# Side-chain changes in a minibinder for a PadR family protein

The target was a transcription regulator PadR N-terminal domain-containing protein from Thermoprotei.

Target sequence: MRRRKFRETLVVIILSVMAQGETHGYDIIRTIERITLGNVKLSPGTLYPLLFIMRREGLIKVVKIDEAGRKKKVYCLTPKGREYLIKHIPSTIKYLKSLVNFLEDTFNILTAEQS

Starting binder sequence: GVEELYQAIKAKLEAHSHSAGSRAMLRLLIELYRKGFPSMSEAEKMEDLRAFKDIFNDYLEEEQQ

The predicted pose of the binder on its target:
Amino acid sequence: MRRRKFRETLVVIILSVMAQGETHGYDIIRTIERITLGNVKLSPGTLYPLLFIMRREGLIKVVKIDEAGRKKKVYCLTPKGREYLIKHIPSTIKYLKSLVNFLEDTFNILTAEQS
Amino acid sequence: GVEELYQAIKAKLEAHSHSAGSRAMLRLLIELYRKGFPSMSEAEKMEDLRAFKDIFNDYLEEEQQ
């Protein structure tokens, strides 16, 4: 399967949400919307195929069905999922910082033209 | 067995095929069956199908809420 850099970044973010706590699929969508300041609304049609792929690759597992009023599956990282995050978060940060730096450079160029 | 569970899941996905998410999951199921299953044991196939069914059921619950 060919992966694009944007999809690889999304996978790292989803796994990071799980690393900060056990989550339901719905909570993943809400958390991503919150941390992107309302700019990314991940659709269930994008999320759930990725959840299956990540589970099949051994990166996540289902942990406990919450029986307080409703049956829910929570997703959490496996040891392999934690290793994946440790390996890939640094390069993801570096990639995102390069985009930020490029935008800051552009802004500096444009505002220097005003002076 | 494996074939019966596969066909049952496939039929349920086809019944929801107007949904983009269901179509995406149907493509994934067919790819698993055609490309993954030939190298897998019967126990591995059943585990994959049960996991797929569980995740698809979560998707359907989200769509109905």

Nothing was measured at the bench; all structures and effects on binding were predicted by a model.

## The surface around target Tyr48 and Pro49

The first variant made Y59V and Q65D in the starting design, which served as the current lead. Binder Tyr59, on helix 3, lay against target Pro44 and Tyr48, while the terminal Gln65 had no steady partner. Against the target, this form was predicted to perform worse. It had no reliable docked position, probably because valine could not cover the surface that the aromatic ring had.

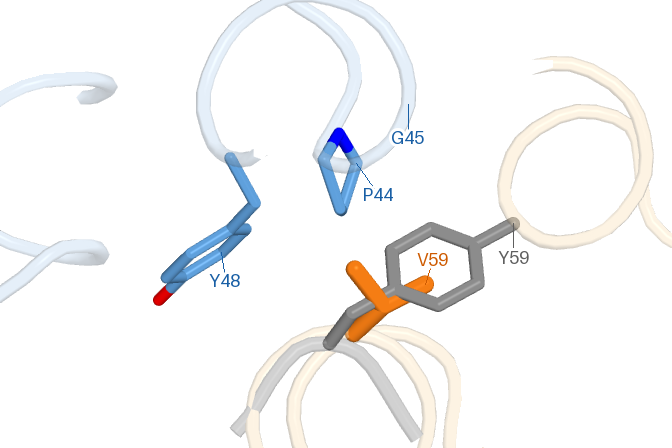
Y59V beside target Pro44, Gly45 and Tyr48, with the old side chain gray, the new one orange and target residues blue. Here and below, any dashes link polar atoms that lie close in one sampled model; the text goes by what most predictions agree on, which may be fewer bonds.

L28A, E47F and E62Y came next. Binder Leu28 rested on target Pro49, Phe52 and Ile53, Glu47 grazed target Arg55, and Glu62 met target Tyr26 and Tyr48. Checked in silico, the set looked like a downgrade, and its placement was uncertain. Loss of leucine's hydrophobic bulk was one plausible cause.

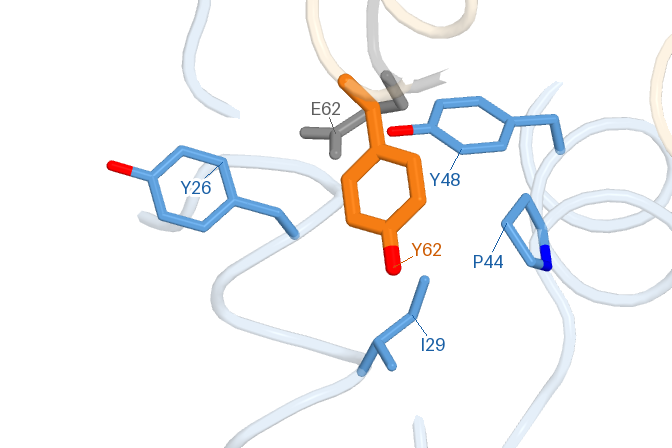
E62Y with target Tyr26, Ile29, Pro44 and Tyr48.

L28Q, L32I and E62Q altered two of the same positions along with binder Leu32, which touched target Phe52 and Arg56. Carrying these changes, the binder was expected to attach far less firmly. No dependable pose emerged. A polar glutamine at position 28 may have suited the hydrophobic patch poorly.

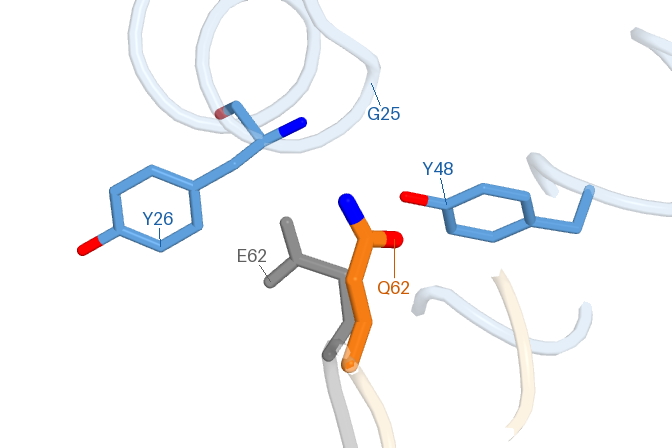
E62Q, overlaid on the current lead's pose, near target Tyr26 and Tyr48.

M25V changed only the helix 2 methionine that lay on target Pro49. The model suggested that it left affinity lower than before, and gave no clear binding arrangement. Short, branched valine probably lacked methionine's reach, and it is also less favorable in a helix.

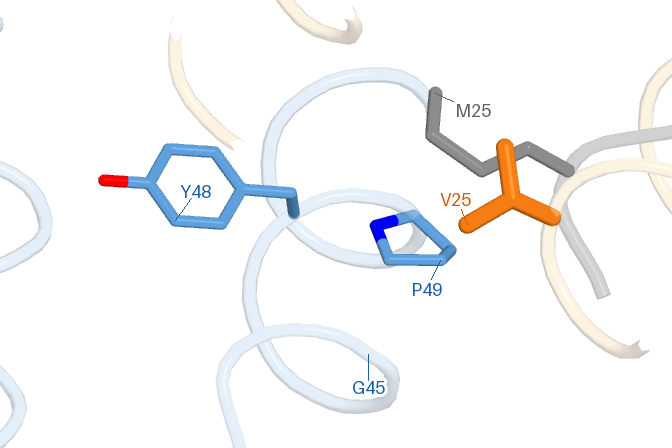
M25V beside target Gly45, Tyr48 and Pro49.

## The charged flanks at target Arg56 and Lys73

D48Q was tried on binder Asp48, which formed a salt bridge with target Arg56. Binding held about steady, per the model, and the change was not kept. Gln48 only brushed target Phe52 and Arg56, while binder Ile55 gained contact with target Arg55. The salt bridge therefore seemed dispensable.

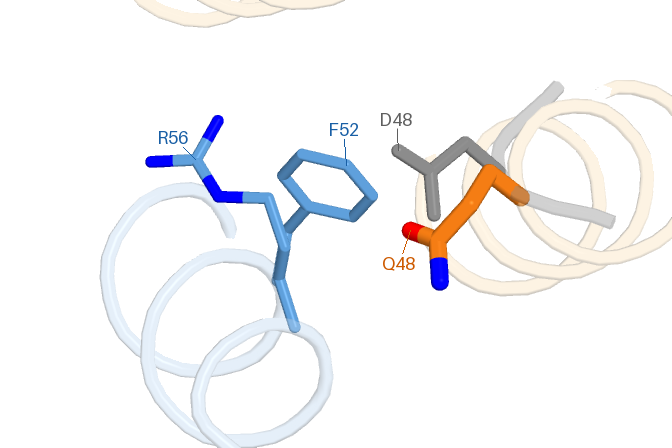
D48Q with target Phe52 and Arg56.

D58V and E62F replaced two acidic residues on helix 3. Binder Asp58 leaned on target Tyr48, paired with target Lys73 and hydrogen-bonded to target Tyr75; Glu62 sat against target Tyr26 and Tyr48. This form performed worse than the current lead in the prediction and could not be placed with confidence. Valine can make neither of aspartate's polar interactions, which may have contributed.

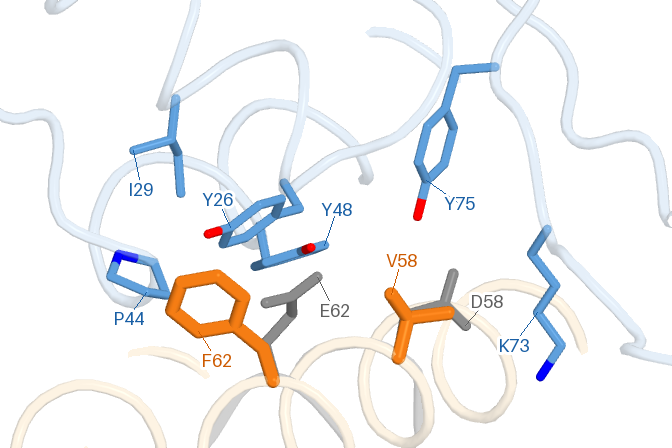
D58V and E62F among target Tyr26, Tyr48, Lys73 and Tyr75.

## The target helix from Pro44 to Arg56

A24Q lengthened a helix 2 alanine that lightly touched target Gly45 and Pro49. In silico it looked like a wash, so alanine stayed. Gln24 merely grazed target Gly45, and binder Leu28 lost its contact with target Ile53. The position apparently had room for glutamine but offered it no useful partner.

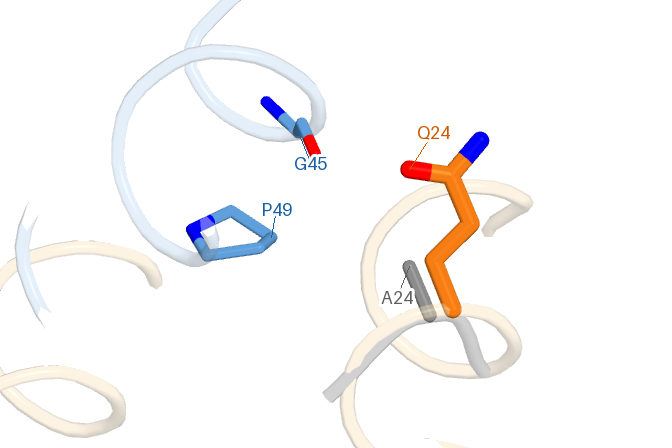
A24Q near target Gly45 and Pro49.

F52W and I55F enlarged binder Phe52, which met the target's own Phe52, and binder Ile55, which lay against target Tyr48 and Phe52. With both, the binder was predicted to hold far less firmly. No trustworthy pose was found; larger rings on neighboring helical turns may have crowded the interface.

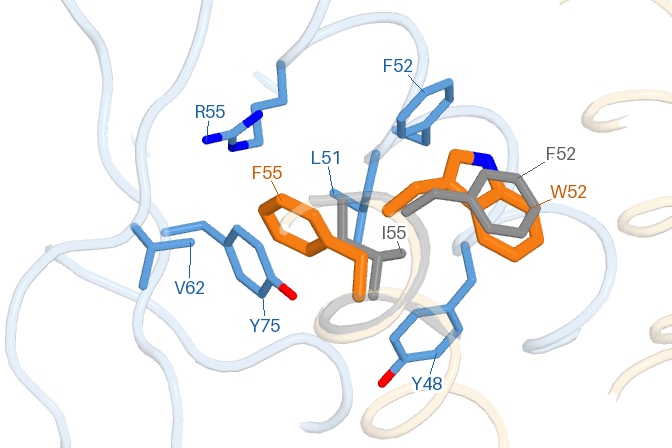
F52W and I55F, overlaid on the current lead's pose, with target Tyr48, Leu51, Phe52 and Arg55.

I55L and Y59I changed the same isoleucine and binder Tyr59, the partner of target Pro44 and Tyr48. The model put affinity far lower than before and left the docking unresolved. As with Y59V, removing the ring was a likely cost, though leucine's different branching at position 55 could also have mattered.

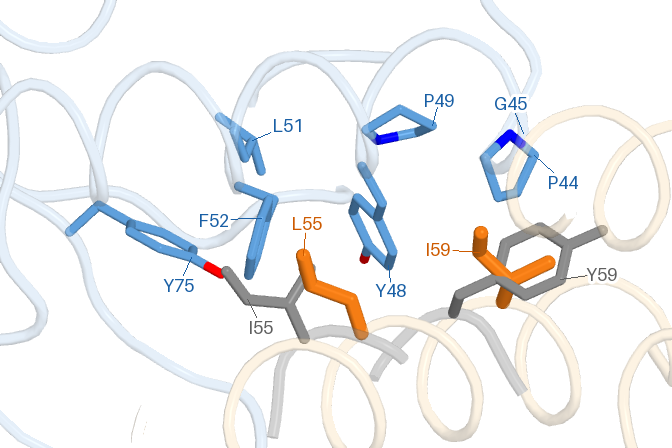
I55L and Y59I with target Pro44, Tyr48, Leu51 and Phe52.

G21K was tried with Q65D. Binder Gly21 sat just within reach of target Gly45, and Gln65 made no lasting contact. Modelled binding dropped, with no reliable geometry to explain it. Lysine may have been too large for that spot, although a cost from Q65D could not be excluded.

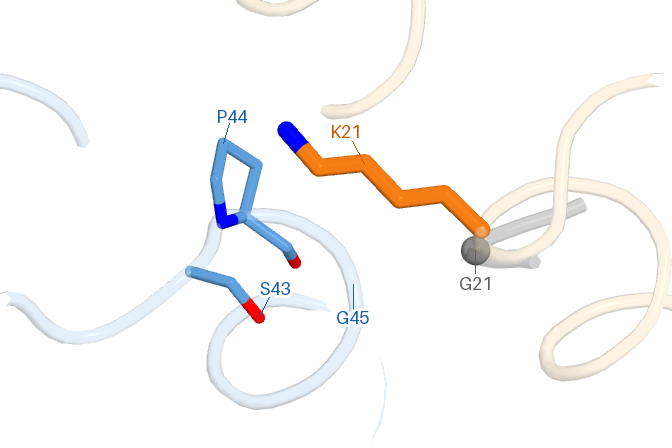
G21K, overlaid on the current lead's pose, near target Ser43, Pro44 and Gly45.

## The face of binder helix 3

D48N and E62A removed the charges of binder Asp48, paired with target Arg56, and binder Glu62, set against target Tyr26 and Tyr48. Against the target, this form was predicted to perform far better, and it became the current lead. Asn48 hydrogen-bonded to target Arg55, and Ala62 nestled against target Pro44 and Tyr48. Binder Ala24 settled onto target Pro49, while Leu32 eased off target Arg56. Alanine may have allowed a closer fit while asparagine supplied a better-placed polar group, but neither change was tested alone.

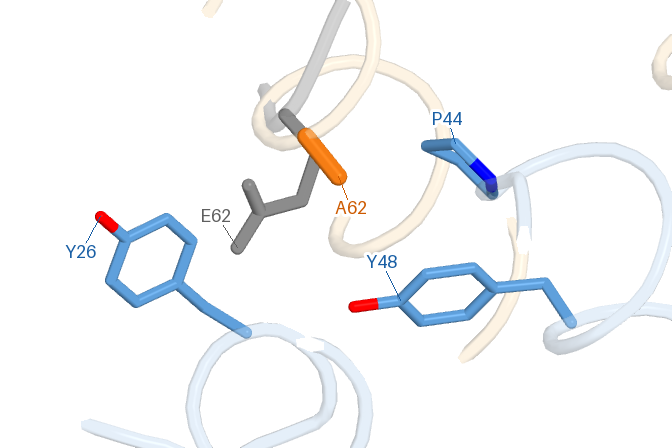
E62A with target Tyr26, Pro44 and Tyr48.

D58E and Y59W were made on that background. Binder Asp58 engaged target Tyr48, Lys73 and Tyr75, and Tyr59 covered target Pro44 and Tyr48. Checked computationally, the pair looked like a large downgrade. Trp59 kept the same partners and Glu58 still hydrogen-bonded to target Tyr75, but its salt bridge to target Lys73 was gone. Binder Glu47 and Asn48 lost their polar links to target Arg55, and Ile55 left target Val62. The larger side chains may have displaced the helix despite their similar chemistry.

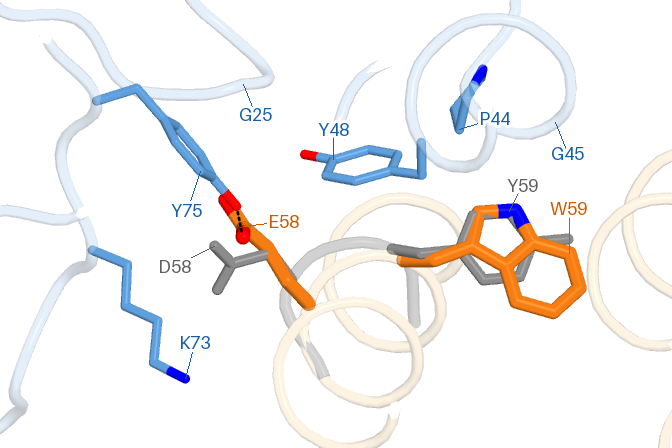
D58E and Y59W among target Pro44, Tyr48, Lys73 and Tyr75.

## The hydrophobic patch around target Phe52

L28K replaced the binder leucine spanning target Pro49, Phe52 and Ile53. Carrying it, the binder was expected to attach far less firmly. Of those partners, Lys28 kept only Ile53. Binder Tyr59 gained target Gly45, but binder Ala24, Asn48 and Ile55 lost their respective links to target Pro49, Arg55 and Val62. A charge on this nonpolar patch probably unsettled both interface helices.

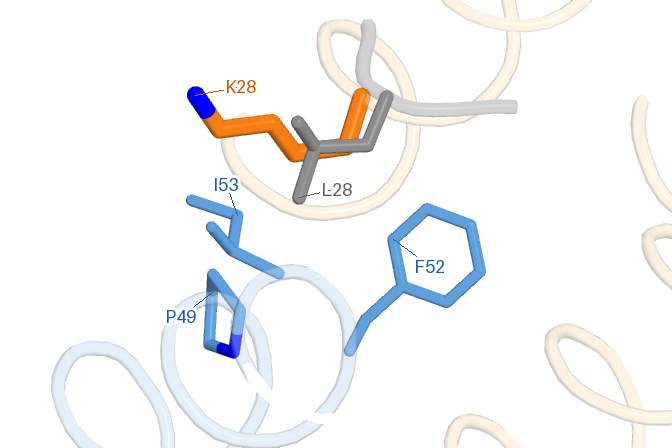
L28K beside target Pro49, Phe52 and Ile53.

F52A removed the binder ring that rested against target Phe52. The model suggested that it left affinity higher than before, and this variant became the current lead. Ala52 still touched the target ring, and binder Tyr59 added contact with target Gly45. A methyl group seemed sufficient here, perhaps relieving crowding, which also fitted the poor showing of the variant containing F52W.

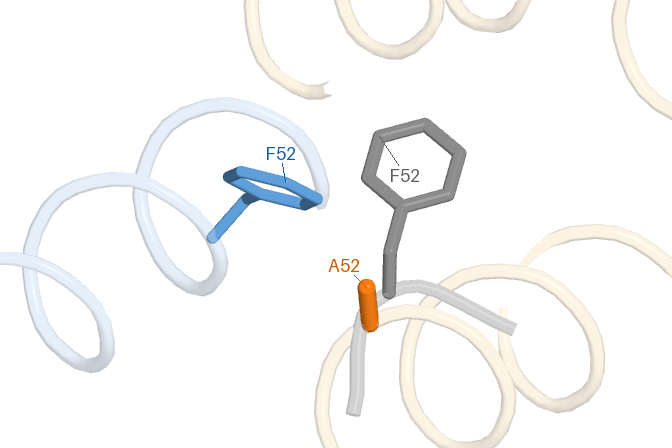
Binder F52A opposite target Phe52.

A24I and L28V were tried together. Binder Ala24 lay on target Pro49, and Leu28 on target Pro49, Phe52 and Ile53. Binding dropped, per the model. Ile24 kept target Pro49, whereas Val28 lost it and met target Phe52, Ile53 and Arg56. Binder Met25 traded target Tyr48 for Phe52, Tyr59 lost target Gly45, and Asp58 gained a salt bridge to target Lys73. Valine was possibly too short to span the patch as leucine had.

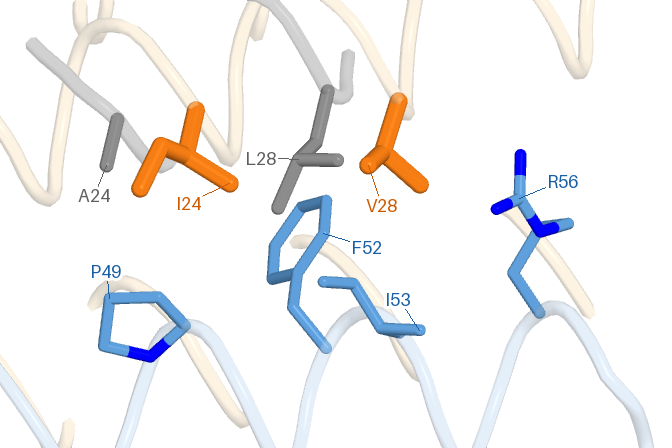
A24I and L28V with target Pro49, Phe52, Ile53 and Arg56.

L32I, A52P and E63Q followed. Binder Ala52 contacted target Phe52, while Leu32 only skimmed target Arg56 and Glu63 skimmed target Pro44 and Gly45. This form's predicted performance was far below the current lead's, with no credible pose. Proline was the likeliest cause, since it breaks backbone hydrogen bonding within a helix.

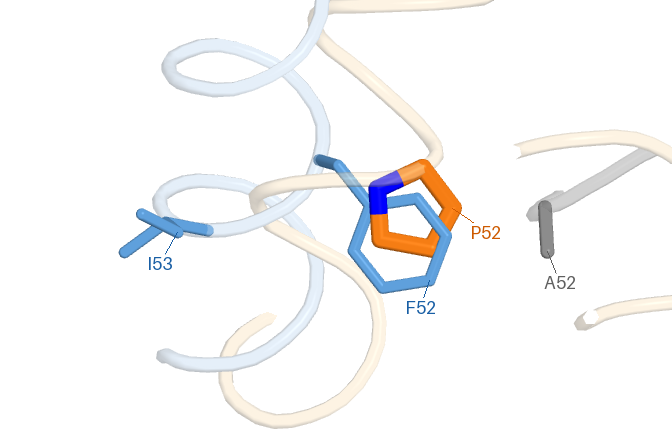
A52P, overlaid on the current lead's pose, near target Phe52 and Ile53.

## Target Arg55 and the neighboring strands

D58K and Q65F changed binder Asp58, which touched target Tyr48 and Lys73 and hydrogen-bonded to target Tyr75, and the unengaged Gln65. In silico, the pair looked like a severe downgrade, and the complex was poorly defined. A positive charge beside target Lys73 would plausibly have been repelled.

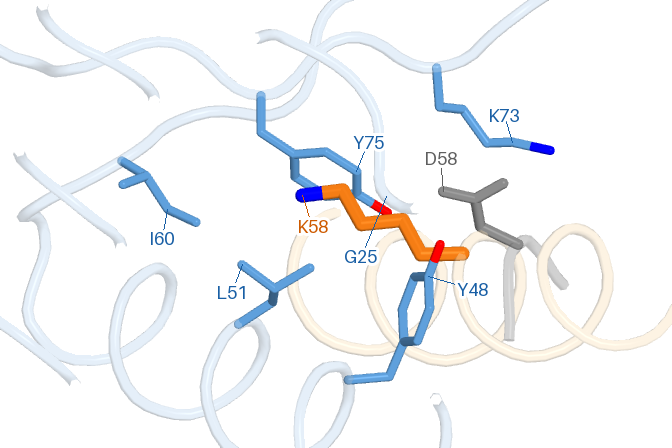
D58K, overlaid on the current lead's pose, with target Tyr48, Lys73 and Tyr75.

L13M, S19L and A51D came as a set. Binder Leu13 on helix 1 and Ser19 in a loop had no stable target contacts, while Ala51 touched target Arg55. With these changes the binder was predicted to attach more firmly, and all three entered the current lead. Asp51 lay against target Arg55 and Val62 and formed a salt bridge with the arginine. Met13 grazed target Phe52, and Leu19 remained unengaged. Binder Met25 and Leu29 gained contact with target Phe52, and Leu28 made a backbone hydrogen bond with target Arg56. The charge pair offered the simplest explanation, though the other changes may have helped seat helix 2.

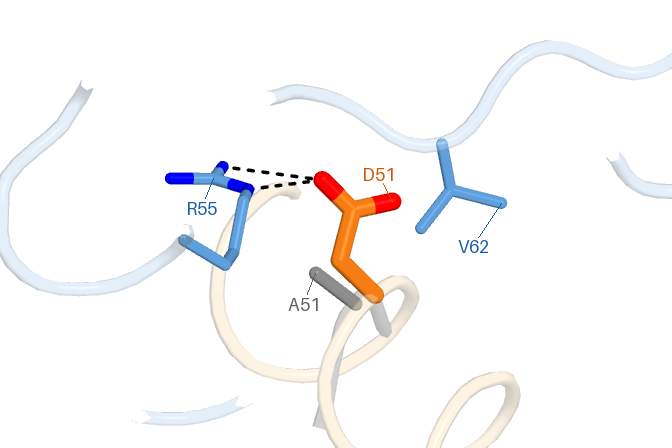
A51D with target Arg55 and Val62.

G21F, L29N and D51A altered binder Gly21, which faintly touched target Gly45 and Pro49, Leu29, which lay on target Phe52, and Asp51, the partner of target Arg55 and Val62. The model suggested far lower affinity and settled on no firm pose. Added bulk at position 21, polarity beside the target ring and loss of the salt bridge could each have contributed.

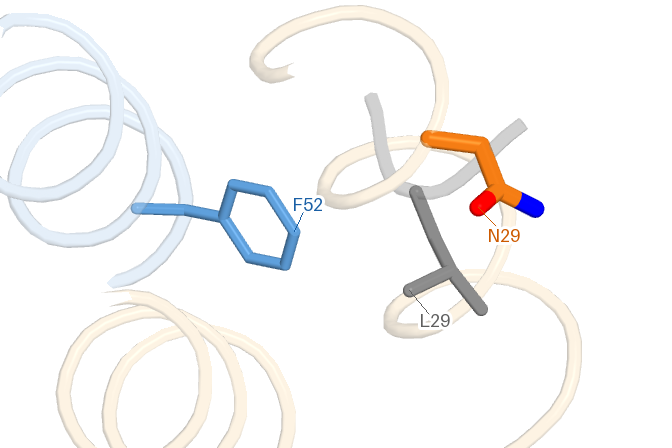
L29N, overlaid on the current lead's pose, beside target Phe52.

## The whole interface

The best design carried L13M, S19L, D48N, A51D, F52A and E62A. It was predicted to bind far better than the start, with a confidently modelled interface.

Final binder sequence: GVEELYQAIKAKMEAHSHLAGSRAMLRLLIELYRKGFPSMSEAEKMENLRDAKDIFNDYLEAEQQ

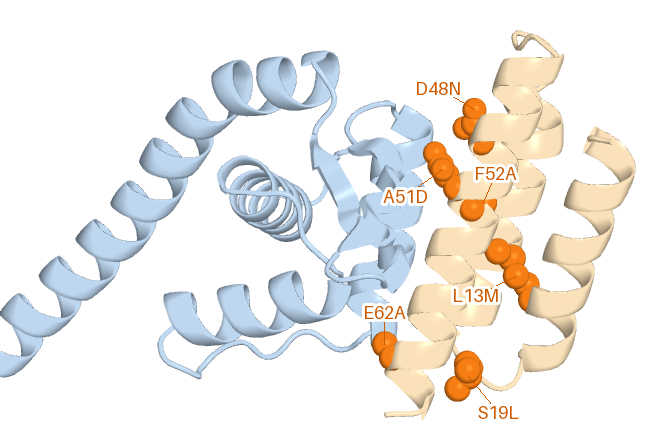
The final complex, with the target pale blue, the binder pale orange and side chains that differ from the start as orange spheres.

On binder helix 2, the predictions favored nonpolar side chains with enough reach to cover target Pro49, Phe52 and Ile53. Single changes supported Met25 and Leu28 most directly, and Ala24 and Leu29 completed that surface. At its edge, binder Glu31 formed a salt bridge with target Arg56, which Leu32 also touched.

On helix 3, they favored Ile55 against target Leu51, Arg55, Val62 and Tyr75, and Tyr59 over target Pro44, Gly45 and Tyr48. Alanine suited binder positions 52 and 62, both facing target aromatic rings. Short polar side chains served the rim: Asn48 and Asp51 for target Arg55, Asp54 for target Lys73, and Asp58 for target Tyr75. Apart from Ala52, these preferences rested on combined changes or modelled contacts alone.

The predictions disfavored lysine at binder position 28 and valine at 25. Less directly, they argued against shorter or polar residues at 28, large side chains at 21, 52 or 62, proline within helix 3, and even conservative replacements of Ile55, Asp58 or Tyr59.